The target is a small protein annotated as a putative TonB box-like protein. The site considered here spans several strands, their neighboring loops and a bit of helix, with a mix of aromatic, polar and charged side chains.

The target sequence is: MFYRHYKGNDYYVLGVVKQGVNPEKAKGYLSATHTETGHVQPVFLYENGFHANIDDSLILYIDTQGNYWLRPEEMFFEYVEVDGQSVRRFTPFNPRTMGGN

The binder is a 124-residue nanobody, which starts as: QVQLQESGGGLVQAGGSLRLSCAASEHPSSDTRLGWFRQAPGKEREFVAAINLRGGSTYYADSVKGRFTISRDNAKRTQYLQMSSLKPEDTAVYYCAAIKLDEDEGGYSLEYYWGQGTQVTVSS

Modelled complex:
Amino acid sequence: MFYRHYKGNDYYVLGVVKQGVNPEKAKGYLSATHTETGHVQPVFLYENGFHANIDDSLILYIDTQGNYWLRPEEMFFEYVEVDGQSVRRFTPFNPRTMGGN
Amino acid sequence: QVQLQESGGGLVQAGGSLRLSCAASEHPSSDTRLGWFRQAPGKEREFVAAINLRGGSTYYADSVKGRFTISRDNAKRTQYLQMSSLKPEDTAVYYCAAIKLDEDEGGYSLEYYWGQGTQVTVSS
């Protein structure tokens, strides 16, 4: 699902990362960077989701340069104050209806 | 360039408390995370806690949740790590860090600025 950051750049959310890794279920992996800690770690691709060795609920997303990121779910969906107004950090959009990419 | 100076490390008995401080040489930008990492001998440096300067959100490693609290005093340019219910496995060198995301705060790059570290030793 596409999201627009309140500073204007666009991102694509791949999903929520679940705790616990079973190597027999992993079909591959990608490397992602945690926005709050800078730790680069594997995220394992399962048939129906994403798993990693994590201790928090994380959103997996990609920027327009192809870098994968992990951000705490609460922080991803929180509101931030910008010029005295409360706005979403990331706002979902449909590129077909908003004319944006 | 921001410089970070840690203080407050030392020897403490298990179950005890300790407060680490990290003073910054200048005000960090609003796209900066302040955090603490630690490194025990023979282990990789691991994340402990972070605080986002905009909005004040805090993040903790699972191993320290409920025992450690990160906070900041913007007027003093100082961040704190209050450590309680300390265990021998918390023994490590603790590093203060400033972590800067790219100017849009969403992604693209990450930079680190490290302090020199302060030793915390928890005796059983």

Nothing here comes from an experiment: every structure and outcome is computed. Residues are numbered sequentially along each chain, without an antibody numbering scheme. All mutations are in the binder, whose binding loops are CDR1, CDR2 and CDR3. Each candidate is compared with the parent sequence, meaning the best design so far. The starting nanobody cannot be placed reliably on the target, so we begin without contacts to go on.

Do G107→R and L110→W, both in CDR3, improve or worsen binding? They are predicted to worsen it, and the parent sequence stays. The candidate gains a positive charge and a large aromatic ring but still has no dependable position on the target, so contacts cannot explain the decline.

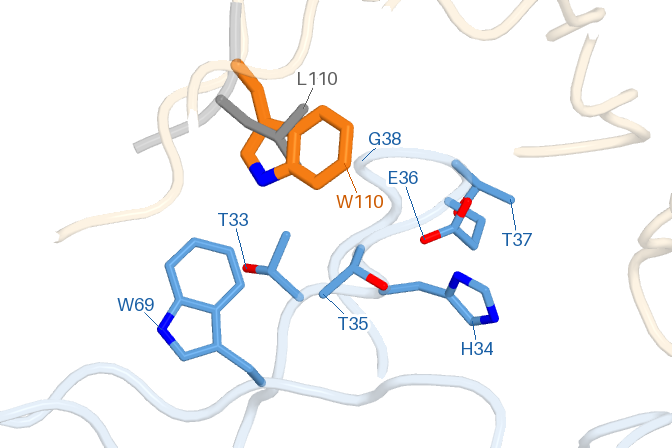
L110→W is shown near target T35, G38 and W69, with the old side chain in gray, the new one in orange and target residues in blue. Dashes in these pictures mark polar contacts in a single prediction; the text goes by what most predictions agree on, which may be fewer bonds.

If E103→W and G106→V in CDR3 were the only differences from the parent sequence, would binding remain the same? No, it is expected to decrease. The pair trades an acid and a flexible glycine for hydrophobic side chains. Such groups generally pay off when they have a matching surface to bury against, and no convincing docking emerges here.

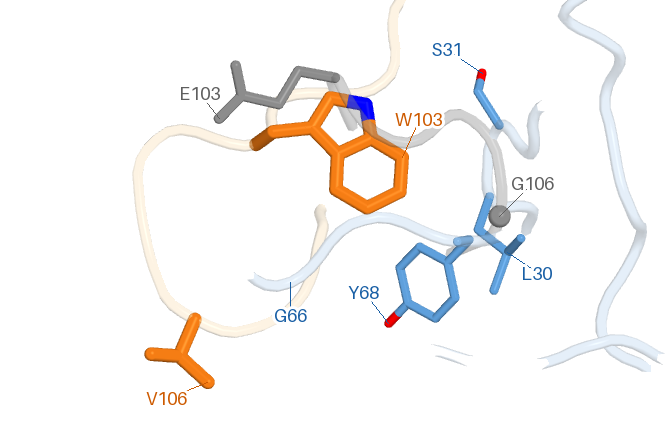
E103→W and G106→V appear with target L30, S31 and Y68, with the old binder overlaid on the new pose.

Would you rate S109→I and Y112→S, again in CDR3, as positive, negative or null for affinity? Negative, according to the prediction. One position gains a branched hydrocarbon while the other loses its ring. The nanobody's placement remains uncertain, leaving the cause unclear, and both mutations are dropped.

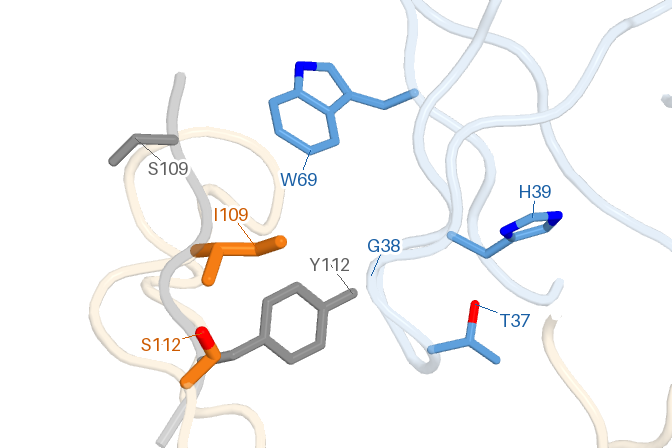
S109→I and Y112→S are drawn with target T37, G38, H39 and W69.

Would you expect G55→Y in CDR2 and D104→S in CDR3 to help this binder engage the target? Yes, they are predicted to help, and this candidate becomes the parent sequence.

The nanobody now has a well-defined position. Its Y55 lies against target M75 and E78 and hydrogen bonds to E78 and R89, while S104 makes a backbone hydrogen bond with target N9. Tyrosine plausibly suits its patch because it offers a ring to the methionine and a hydroxyl to the charged groups. Removing the charge at 104 may matter too, so the credit belongs to the pair.

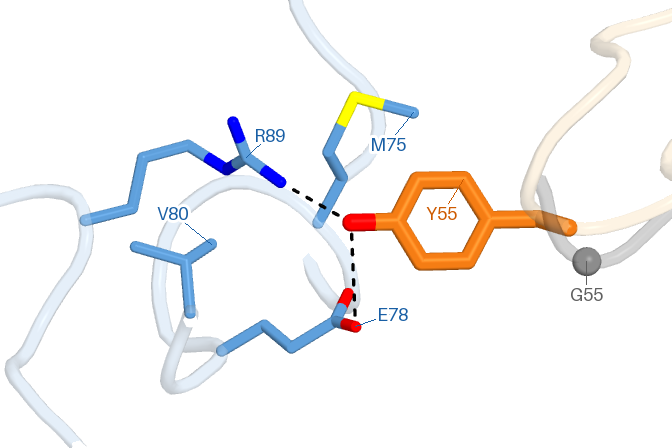
G55→Y is shown with target M75, E78 and R89, with the old binder overlaid on the new pose.

In CDR3, G106 has a backbone hydrogen bond with target Q65, and Y108 rests against target Y11, D63 and W69. Which direction does binding move with G106→N and Y108→H? Upward in the prediction, and both mutations are carried forward.

N106 only grazes target N9 and Q65. H108, however, nestles against target Y11, Y61 and W69 and hydrogen bonds to Y11, Y61 and R71. A compact ring with two nitrogens seems well matched to this aromatic yet polar cluster. Elsewhere, binder E103 gains a salt bridge to target R89 as Y55 loses its bond to that arginine, and binder R33 no longer sits close to the like-charged target R71. The gain may reflect several of these shifts.

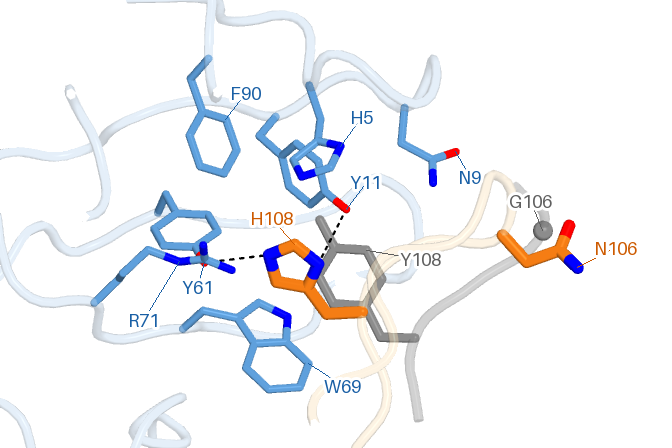
G106→N and Y108→H appear with target N9, Y11, Y61, W69 and R71.

Binder E103 now contacts target H5 and forms salt bridges with R71 and R89, while H108 occupies the aromatic cluster. Is it true or false that a candidate with E103→D and H108→L would outperform the parent sequence? False, it is predicted to underperform.

Leucine touches the same three rings but cannot supply histidine's side-chain hydrogen bonds. The shorter D103 hydrogen bonds to target H5, N9 and Y11 but gives up both salt bridges, and binder I99 loses touch with target T37. Any of these losses could contribute.

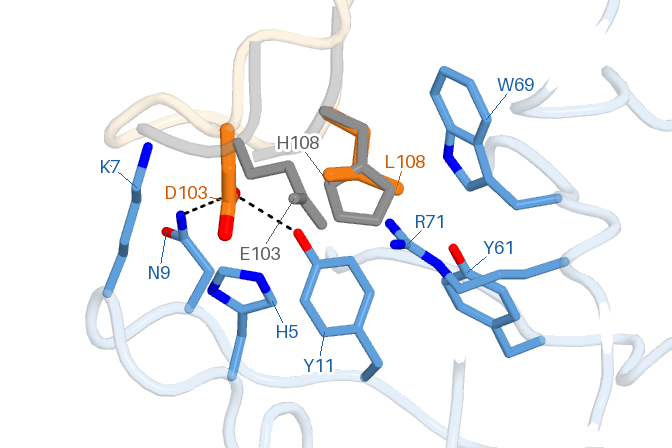
E103→D and H108→L are drawn with target H5, Y11, Y61, W69 and R71.

Y59 in CDR2 leans on target H34, E36 and T37, and L110 in CDR3 sits against target G38 and W69. Do Y59→F and L110→G improve or worsen binding? They worsen predicted binding sharply, and the nanobody can no longer be placed with confidence. Glycine removes a whole hydrophobic side chain and loosens the backbone, which makes it the natural suspect, although the missing hydroxyl at 59 cannot be ruled out.

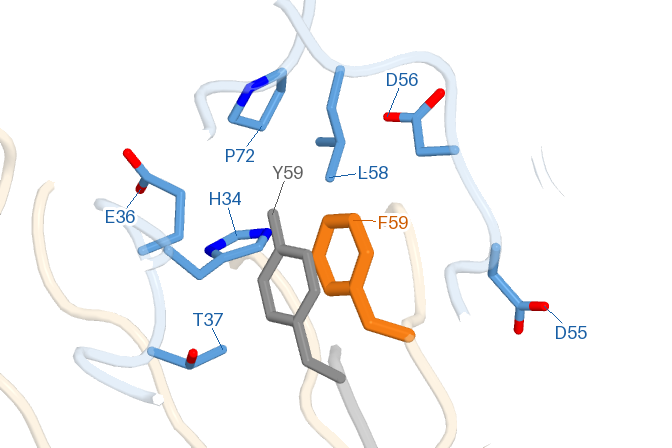
Y59→F is shown with target H34, E36, T37 and D55.

Binder L110 contacts target G38 and W69, and nearby Y112 hydrogen bonds to the backbone of that same glycine. If L110→I and Y112→F were the only differences, would binding remain the same? No, it is computed to increase, and both join the parent sequence.

I110 keeps leucine's two partners, while F112 trades the hydrogen bond for packing against target G38. Glycine has no side chain, so nonpolar groups can approach closely, and the new pair may simply fit this surface better.

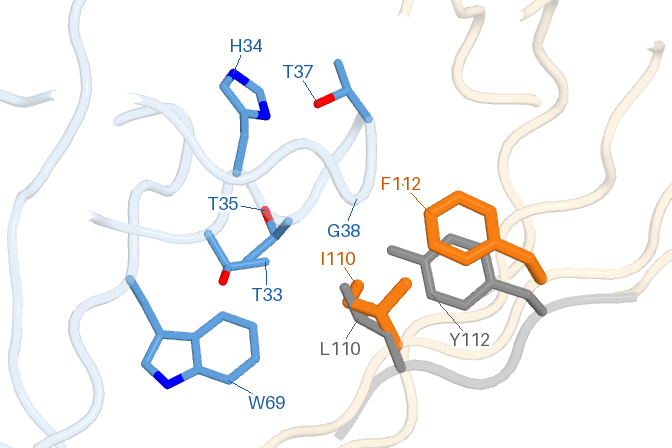
L110→I and Y112→F appear with target T37, G38 and W69.

N52 in CDR2 hydrogen bonds to target E36, and binder H108 bonds to target Y11, Y61 and R71. Are N52→Y and H108→W positive, negative or null for affinity? Strongly negative, the prediction says, with no trustworthy arrangement of the complex left. Both mutations put a larger ring where a smaller side chain makes specific polar contacts. Crowding and lost hydrogen bonds are likely causes, at either position or both.

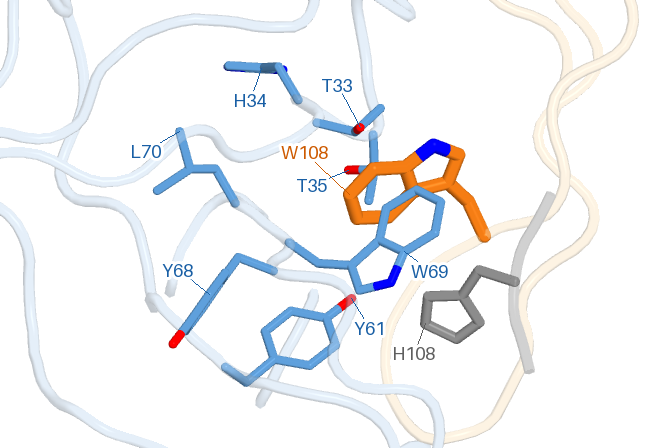
H108→W is drawn with target Y61, Y68 and W69, with the candidate overlaid on the earlier design's pose.

R33 in CDR1 forms a salt bridge with target E36, part of the stretch that binder Y59 also covers. Would you expect R33→T and Y59→L to help the binder engage? No, they are predicted to hinder it severely.

T33 hydrogen bonds to target E36 and lies against it, but offers no opposing charge. L59 contacts target D55 in place of H34, E36 and T37. Binder I110 picks up target T35, while H108 loses its bond to target R71. The new contacts apparently cannot replace the charge pair and the broad ring that hold this loop.

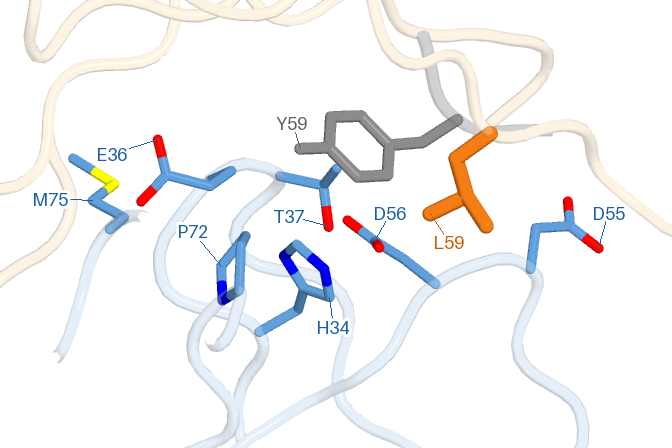
Y59→L is shown with target H34, E36, T37 and D55.

R54 in CDR2 sits near another positive charge, target R89, and E105 in CDR3 just brushes target K7 and N9. Which direction does binding move with R54→H and E105→Q? Nowhere much; predicted binding stays about flat, and the parent sequence is kept.

H54 has no lasting contact with the target, and Q105 makes a backbone hydrogen bond with target N9. Relieving a repulsion sounds useful, but perhaps water already screens this one.

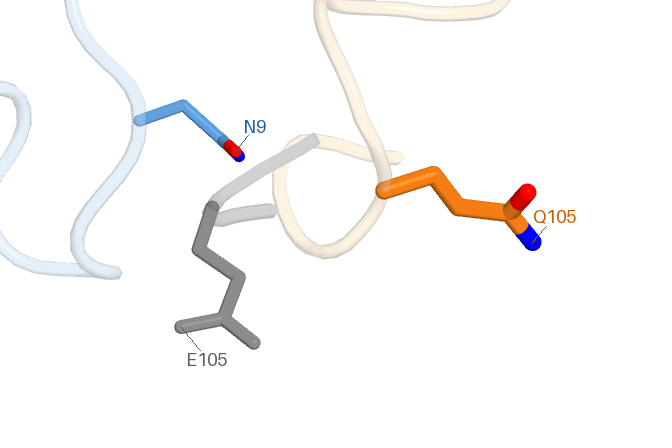
E105→Q appears with target N9, with the old binder overlaid on the new pose.

Binder Y55 touches target M75 and hydrogen bonds to E78, while binder E103 bonds to target H5 and pairs with R71 and R89. True or false: would Y55→F with E103→D outperform the parent sequence? False, it is expected to bind less well.

F55 rests against target M75 and E78 but has no hydroxyl to bond with. D103 keeps both salt bridges this time, yet loses the hydrogen bond to target H5, and binder R33 ends up near the positive target R71. Preserving a ring and a charge seems insufficient when their hydrogen bonds disappear.

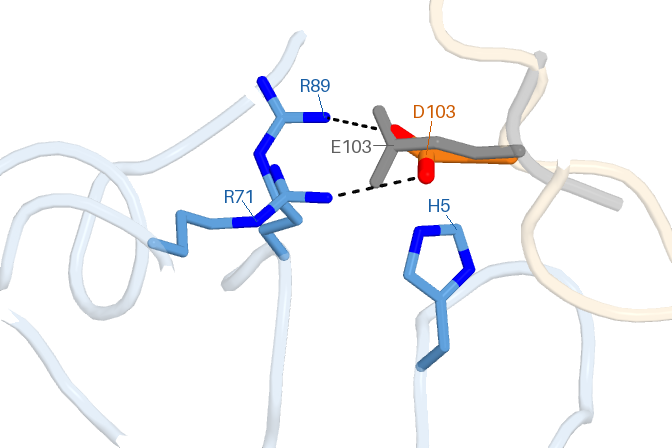
E103→D is drawn with target H5, R71 and R89.

Neither G56 in CDR2 nor D102 in CDR3 makes consistent contact with the target. Do G56→R and D102→L improve or worsen binding? They improve it in the prediction, and both are carried forward.

The new side chains find no regular partners either, so contacts do not explain the gain. The mutations might alter the loops' preferred shapes or act through the binder's more positive net charge, but both ideas are speculation.

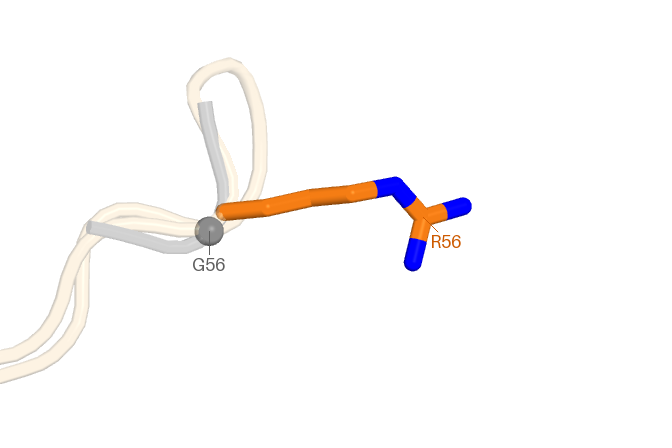
G56→R is shown with no target residue near enough to draw.

In CDR3, E105 skims target K7 and N9, and N106 skims N9 and Q65. With E105→Y and N106→H as the only differences, would binding remain the same? Yes, it is predicted to be about the same, so neither is adopted. Y105 makes a backbone hydrogen bond with target N9, and H106 stays as loosely engaged as asparagine. The added rings seem to find little to hold at this edge of the interface.

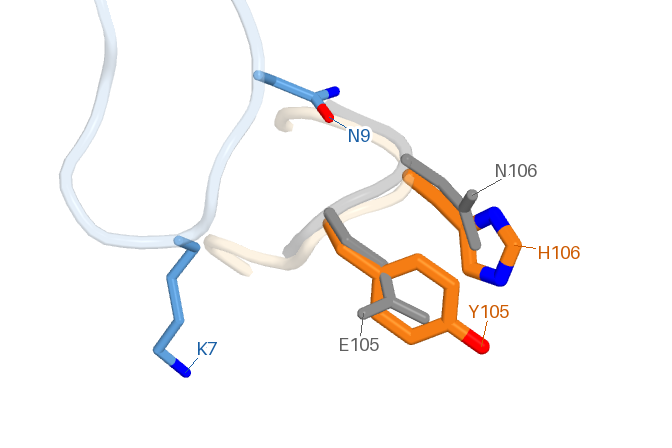
E105→Y and N106→H appear with target K7 and N9.

Binder E103 engages target H5, K7, R71 and R89, whereas N106 has only glancing contact with target N9 and Q65. How would you rate E103→S with N106→A for affinity: positive, negative or null? Negative, and by a large predicted margin.

S103 hardly reaches target N9, and A106 has no stable partner. Binder H108 also loses target Y61, and binder R33 comes close to target R71. Losing the acid that pairs with two arginines is the likeliest explanation, though its effect is not isolated.

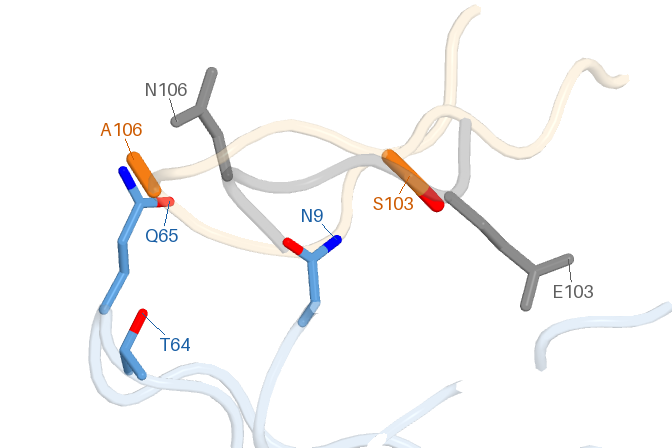
E103→S and N106→A are drawn with target N9, T64 and Q65, with the old binder overlaid on the new pose.

S57 in CDR2 lightly touches target M75, as binder E105 does target K7 and N9. Would you expect S57→N and E105→N to help? No, modelled engagement seems essentially unaffected, and the parent sequence stands.

N57 grazes target D56 and M75, and N105 makes a backbone hydrogen bond with target N9. Meanwhile, binder R33 and Y55 lose hydrogen bonds to target T35 and R89, respectively. Small gains and losses may cancel.

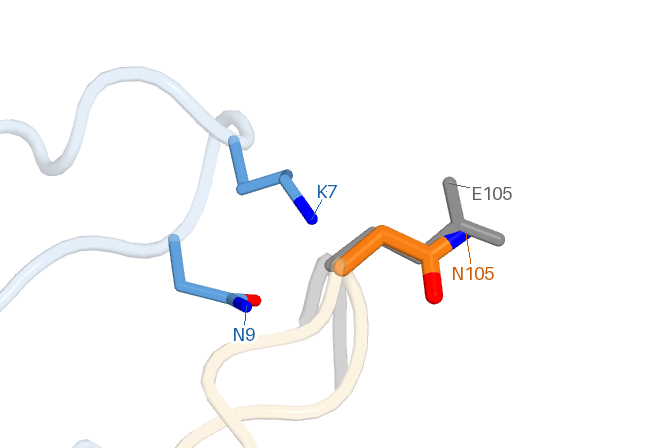
E105→N is shown with target K7 and N9.

The best design overall carries G55→Y, G56→R, D102→L, D104→S, G106→N, Y108→H, L110→I and Y112→F. It is predicted to bind far better than the starting nanobody, with a confidently modelled interface.

Its sequence is: QVQLQESGGGLVQAGGSLRLSCAASEHPSSDTRLGWFRQAPGKEREFVAAINLRYRSTYYADSVKGRFTISRDNAKRTQYLQMSSLKPEDTAVYYCAAIKLLESENGHSIEFYWGQGTQVTVSS

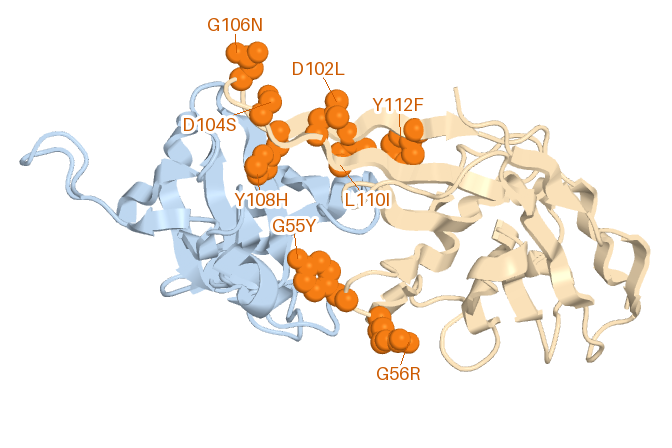
The whole final complex has the target in pale blue, the binder in pale orange and the side chains that differ from the start as orange spheres.

The predictions favor a binder that grips the target's H34 to H39 stretch with both polar and nonpolar groups. Target E36 takes a positive charge from binder R33 and a hydrogen bond from N52. Binder F47, A50, Y59 and I99 surround target T37, L101 meets T35, and the hydrophobic I110 and F112 cover G38, with I110 also reaching W69.

Beyond that stretch, they favor a compact, hydrogen-bonding ring at binder 108 for target Y11, Y61, W69 and R71, a glutamate at 103 for target H5, R71 and R89, and a tyrosine at 55 for target M75, E78 and R89. The binder's framework adds a salt bridge from K65 to target D55. Position 105 looks tolerant of substitution, while R56 and L102 are favored together for reasons the contacts do not reveal.

Because the mutations come in pairs, the warnings about single positions are inferences. Still, the predictions argue against shortening or neutralizing binder E103, putting leucine or tryptophan at 108, enlarging N52, removing the charge at 33, replacing the tyrosines at 55 and 59, or stripping the side chain from 110.